Student: The target is the damage-inducible protein DinB from an Acidobacteriota bacterium.

Target sequence: MLFTKEGVIALHAWTHERLDTVFEHVRVLASPEFTQAISGFGQPSVRDQLAHILAAESGWIRRLKKLTSEKRELVSSRDLPALEAARKNVVSATQAYLRDLSELQLNTALETVPEEWVGPARSPAFILQHICTHAFHHKGQVAAMCRILGHPLPDTDLQR

Starting binder: SRRIEMNAEQEAAFQEFLRQAEFYRKLFGFDEDDLLDYFEYYLESNGGDGAAAVDSAMRFLREM

Backbone model:
Amino acid sequence: MLFTKEGVIALHAWTHERLDTVFEHVRVLASPEFTQAISGFGQPSVRDQLAHILAAESGWIRRLKKLTSEKRELVSSRDLPALEAARKNVVSATQAYLRDLSELQLNTALETVPEEWVGPARSPAFILQHICTHAFHHKGQVAAMCRILGHPLPDTDLQR
Amino acid sequence: SRRIEMNAEQEAAFQEFLRQAEFYRKLFGFDEDDLLDYFEYYLESNGGDGAAAVDSAMRFLREM
């Protein structure tokens, strides 16, 4: 499957534009609400969801770059300002990776990683699709959580 | 990201988490300090229950 570099960069930018709205909106949550566990979610709080979205993007980009030494502060980011700062670094790293990647490399399937991996080989383009759709998957859960907490999220669908 | 003092049950749970997370450590390039940060967060969230912290931390990794 072939993707253009422009298309992948655009999808990533559009994804983070919607996440801008999410990060701005969750400022209305009281501090206990931001970390409040809500039953029925694998990532039980709004904070856990946002940290998870960023950790997934960072983790997959580190994997694509074969980095093992760069420290990440996403797990230790305990409040919204820290997550916002971490997000800036995560987005910058993804943008840099995509700028330096050739269109051929973007569409070339990666070799399998641990010996235990039994899934199909995936290209960087596929991984970027995962990063963005994963972000939307969890953003949908944040929308539900914000409604439960009494602070409904504005519409952040991609079409908007 | 400071190491907290863990009791023997919590330390054993952390070692179990390291064992269960080995695939994800290799996949994402996490070092032990990264995994300790995940575990300490979920240990606190679970009121010091080491087995529950392992389950919560593994769920985080599986959903990436």

Tutor: The structures and effects we discuss are computed by a structural model, so they are plausible predictions that no measurement has verified.

Student: In the first trial, does E63F compromise binding relative to the starting design?

Tutor: Yes, it is predicted to. E63, in the binder's third helix, hydrogen-bonds to the target's Q43, and its backbone bonds to the target's H52 and H134. Phenylalanine keeps the backbone bonds, but its ring has no polar group to offer Q43. That loss probably explains the decline, and the starting design remains the incumbent.

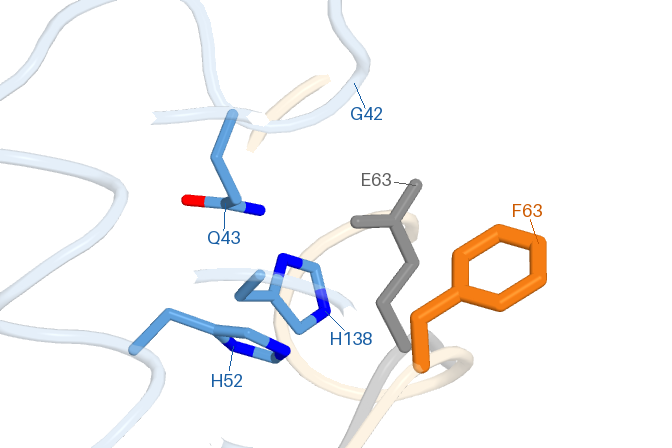
E63F near the target's G42, Q43, H52 and H138, with the old side chain gray, the new one orange and target residues blue. In every panel, a dashed line is a polar contact in that particular model; the text counts only contacts that most of the models share.

Student: Is complex formation favoured or disfavoured by F28Y?

Tutor: Disfavoured, in the model. F28, in the binder's first helix, lies against the target's G59 and W60. Tyrosine keeps W60 but loses G59. Elsewhere, the binder's K26 parts from the target's P114 and E116, while its E63 gains contact with H138. Glycine lets a ring approach the target's backbone closely, and there may be no room for an added hydroxyl.

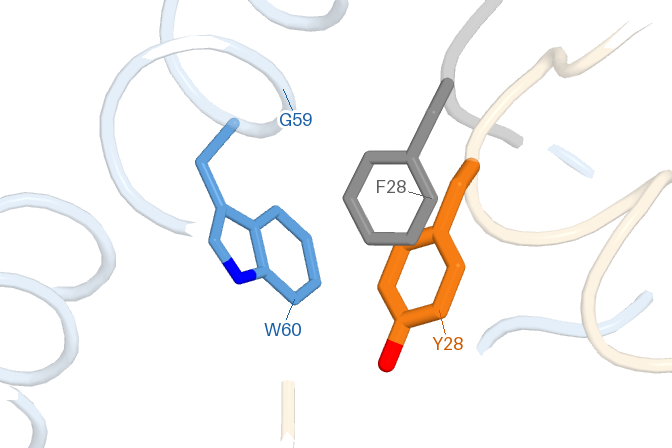
F28Y beside the target's G59 and W60.

Student: Is binding diminished in the M64I variant?

Tutor: Yes, predicted binding is diminished. M64, the binder's last residue, rests against the target's H52 and A56, with backbone hydrogen bonds to W60 and H130. Isoleucine keeps those bonds and the A56 contact, but trades H52 for W60. It is also hydrophobic, so shape is the likely problem: a shorter, branched side chain seems unable to reach H52.

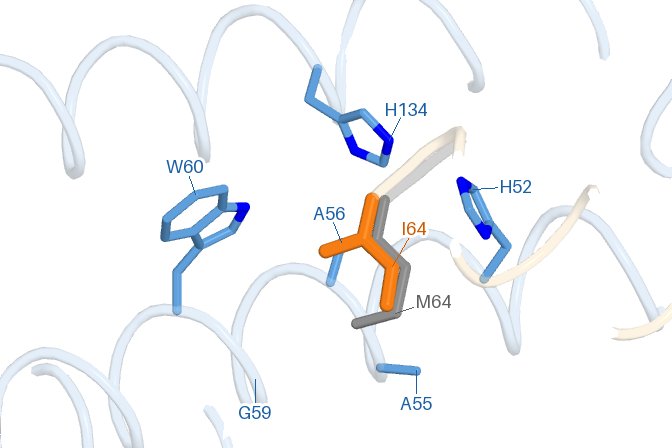
M64I among the target's H52, A55, A56, G59, W60 and H134.

Student: What does M64F do to the strength of the complex?

Tutor: It strengthens the modelled complex. Phenylalanine preserves methionine's contacts with the target's H52 and A56, keeps the backbone bonds, and adds A55. Alanines leave space for a broad ring, which probably covers this patch more fully. The M64F design becomes the incumbent.

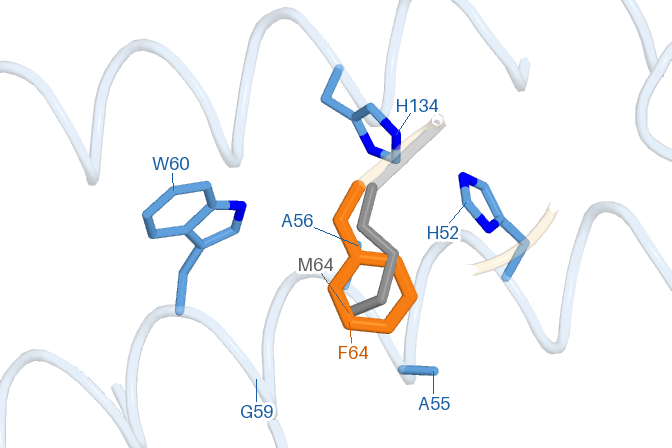
M64F among the target's H52, A55, A56, G59, W60 and H134.

Student: Does G29L compromise binding relative to that incumbent?

Tutor: No, it is predicted to match it. G29, in a binder loop, makes a backbone hydrogen bond to the target's R62. With leucine, the backbone bonds to R72 instead, and the side chain meets the target's R63, K66 and T68. Other contacts shift too: the binder's L27, for instance, exchanges the target's R63 for W60. The gains and losses may simply cancel, and G29 stays.

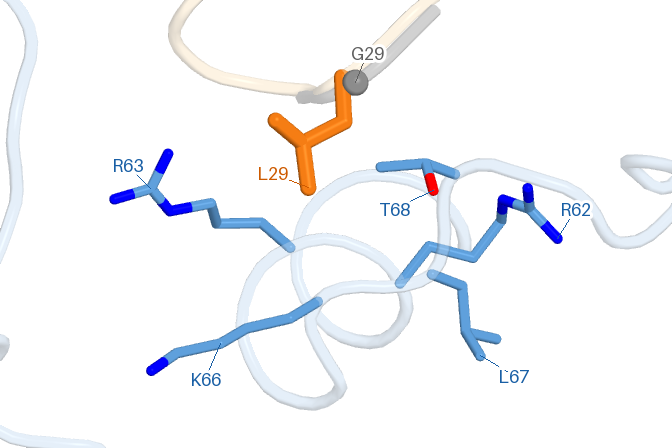
G29L near the target's R62, R63, K66, L67 and T68.

Student: Is complex formation favoured or disfavoured by E44Y?

Tutor: The prediction is that it is disfavoured. E44, in the binder's second helix, forms salt bridges with the target's R47 and R78. Tyrosine has no negative charge and finds no lasting contact in their place, which suggests that these arginines want an acidic partner.

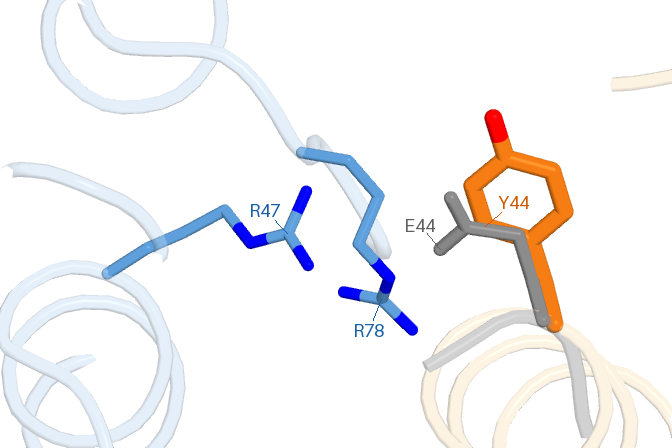
E44Y with the target's R47 and R78.

Student: Is binding diminished in the Y42F variant?

Tutor: No; it is expected to be enhanced. Y42, in the binder's second helix, hydrogen-bonds to the target's Q43. Phenylalanine gives up that bond and only grazes the target's D48. Meanwhile, the binder's F60 gains contact with A51, and its Y41 stops resting against D48. Removing the hydroxyl may let nearby rings settle better, though the contacts do not clearly explain the gain. The incumbent is now Y42F/M64F.

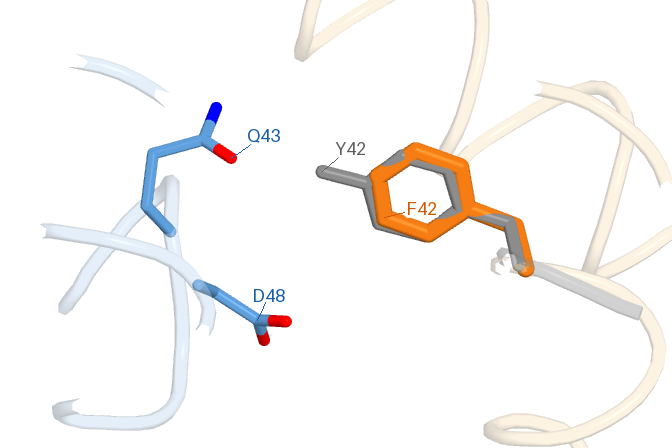
Y42F near the target's Q43 and D48.

Student: What does F28I do to the strength of the complex?

Tutor: It weakens it greatly, according to the model. Isoleucine still touches the target's W60, but loses G59 and the backbone bond to R62. The damage spreads along the binder's first helix: F23 loses the target's W117, L27 loses R63, and K26 loses its salt bridge to E116. The binder's E63 picks up G42 and H138, evidently too little to compensate. Since tyrosine also lost G59, the site seems to need a flat ring of just phenylalanine's size.

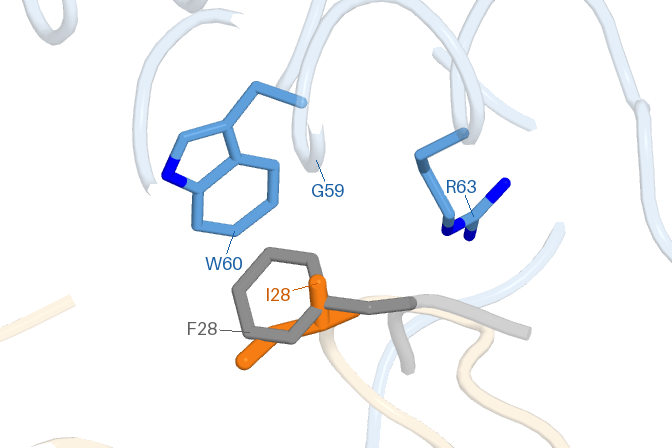
F28I with the target's G59, W60 and R63.

Student: Does F64S compromise binding relative to the incumbent?

Tutor: Yes, severely, by prediction. The model cannot place this variant on the target with confidence, so there are no new contacts to describe. A small, polar serine presumably leaves bare the target's H52, A55 and A56, which the ring covered.

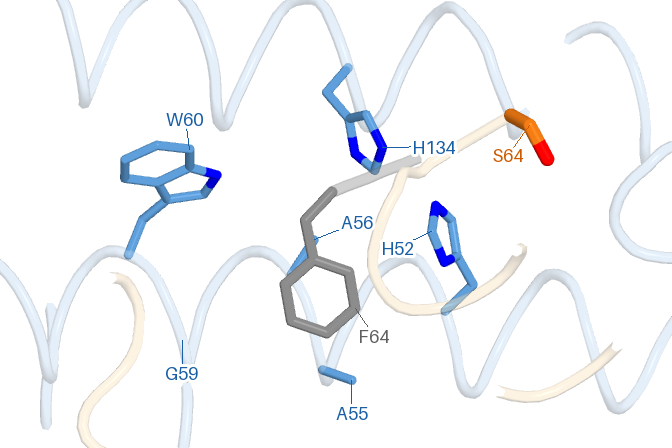
F64S laid onto the earlier design's pose, with the target's H52, A55, A56, G59, W60 and H134.

Student: Is complex formation favoured or disfavoured by D31M?

Tutor: Neither; predicted formation is about the same. D31, in a binder loop, has no persistent contact with the target. Methionine reaches the target's S69, but touching a small polar residue probably buries little hydrophobic surface. The incumbent stands.

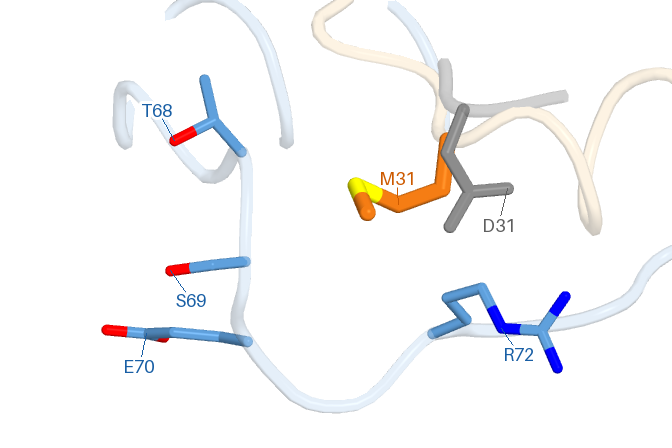
D31M near the target's T68, S69, E70 and R72.

Student: Is binding diminished in the F64R variant?

Tutor: Yes, predicted binding is sharply diminished, and again no reliable bound arrangement emerges. Arginine is long, but it would bring a positive charge to the patch formed by the target's H52, A55 and A56. Taken with serine, isoleucine and methionine, this suggests that position 64 needs reach and hydrophobic character together.

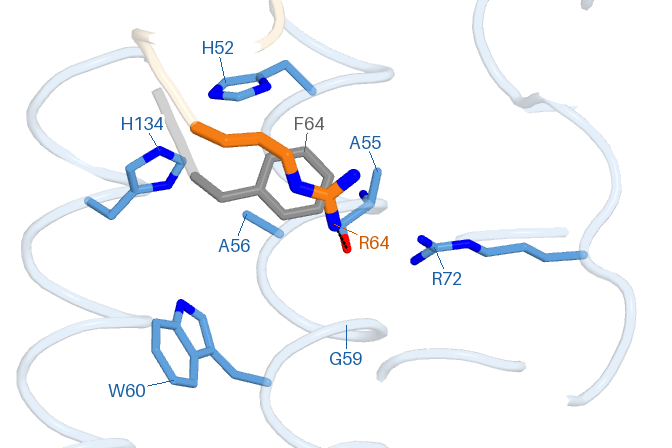
F64R with the target's H52, A55, A56, G59, W60, R72 and H134.

Student: What does E40D do to the strength of the complex?

Tutor: Nothing notable, in the prediction. E40, in the binder's second helix, only brushes the target's R78, whereas aspartate forms a salt bridge with it. The binder's E44 already pairs with that arginine, so another acid may add little. E40 is retained.

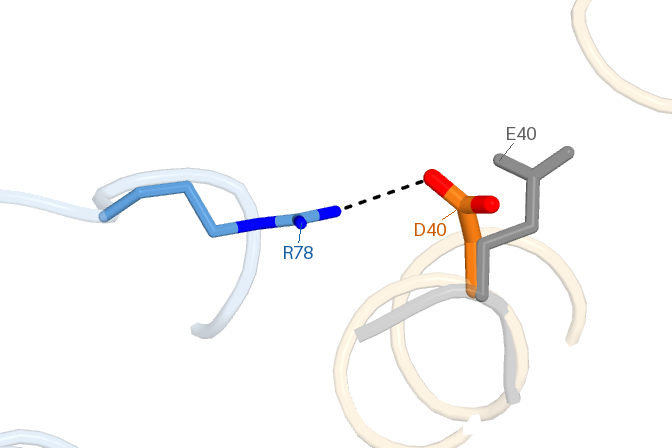
E40D beside the target's R78.

Student: Does Y38F compromise binding relative to the incumbent?

Tutor: No, the two are computed to be about level. In the incumbent, Y38 of the binder's second helix makes only glancing contact with the target's A55, and phenylalanine is just as marginal against V75. The hydroxyl appears to matter little here, so the gain from Y42F is no general rule about tyrosines. Y38 stays.

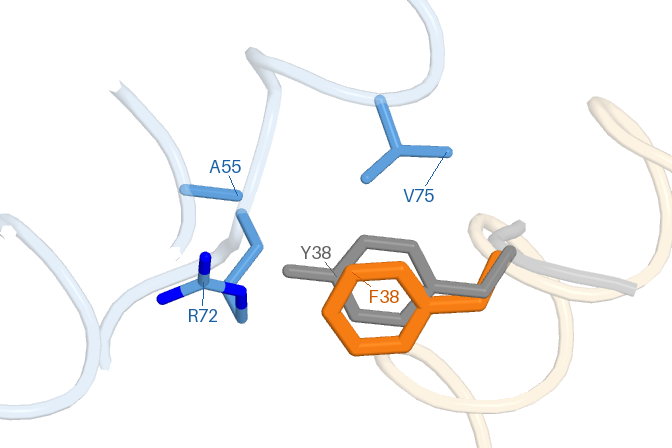
Y38F near the target's A55, R72 and V75.

Student: Is complex formation favoured or disfavoured by D33F?

Tutor: Neither, as modelled. At this position in the binder's second helix, neither aspartate nor phenylalanine holds a contact with the target. A large hydrophobic side chain presumably adds nothing without a surface to lie against, and the change is not kept.

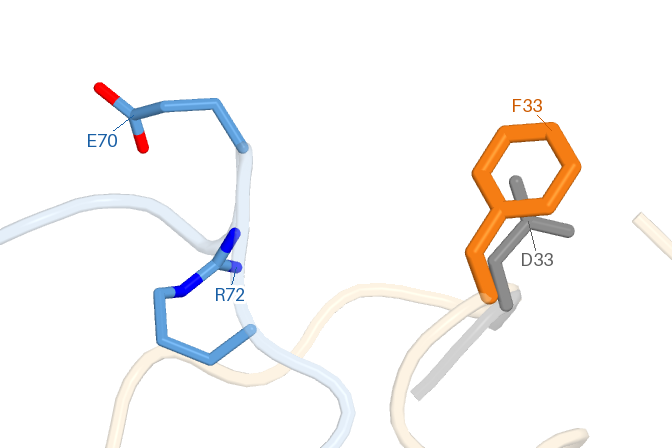
D33F with the target's E70 and R72.

Student: Is binding diminished in the L27E variant?

Tutor: Yes, it is expected to be diminished. L27, in the binder's first helix, nestles against the target's R63, P114 and W117, and its backbone bonds to R63. Glutamate keeps P114 and forms a salt bridge with R63, but loses W117 and the backbone bond. The binder's K26 also lets go of P114 and E116, while its Y41 regains close contact with D48. The new charge pair apparently cannot replace leucine's hydrophobic fit.

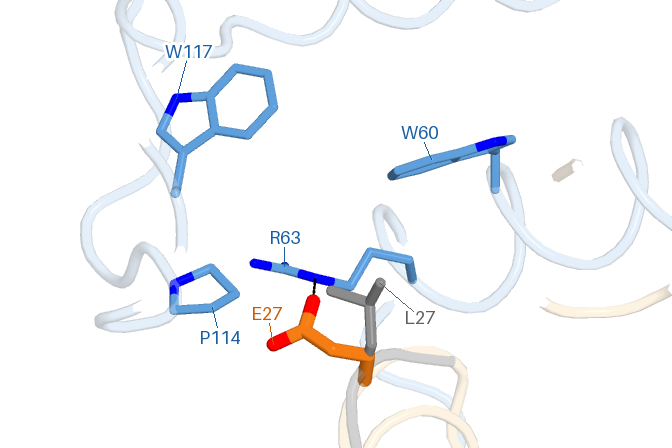
L27E among the target's W60, R63, P114 and W117.

Student: What does K26H do to the strength of the complex?

Tutor: Little or nothing, the model predicts. The binder's K26 lies against the target's P114 and forms a salt bridge with E116. Histidine loses both and only skims R63, while the binder's Y38 settles against A55. The salt bridge therefore looks dispensable, and its loss alone is unlikely to explain the declines with F28Y, F28I and L27E. The incumbent is unchanged.

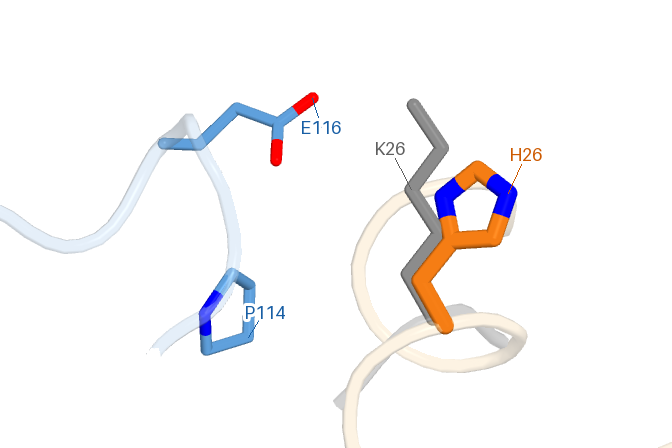
K26H with the target's P114 and E116.

Student: Which design is best overall?

Tutor: Y42F/M64F, which has a confidently modelled interface and is predicted to bind far better than the starting design.

Final binder: SRRIEMNAEQEAAFQEFLRQAEFYRKLFGFDEDDLLDYFEYFLESNGGDGAAAVDSAMRFLREF

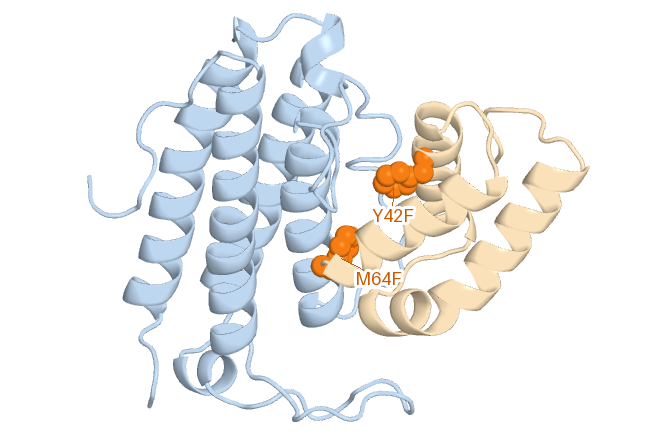
The whole final complex, with the target pale blue, the binder pale orange and the side chains that differ from the start as orange spheres.

Student: What does this target want from a binder?

Tutor: The predictions favour well-fitted hydrophobic side chains: phenylalanine at binder position 64 over the target's H52, A55 and A56, phenylalanine at 28 against G59 and W60, and leucine at 27 against R63, P114 and W117. They also prefer phenylalanine to tyrosine at 42. The binder's F23, Y41 and F60 make substantial contacts too, though no trial changes them directly.

Among polar residues, they favour glutamate at binder position 44 for the target's R78, and at 63 for Q43. Positions 26, 29, 31, 33, 38 and 40 tolerate the changes tried, but extra contacts there bring no predicted gain.

They argue against small, branched or positively charged side chains at 64, a hydroxyl or a branched replacement at 28, an acid at 27, and aromatic rings in place of the glutamates at 44 and 63.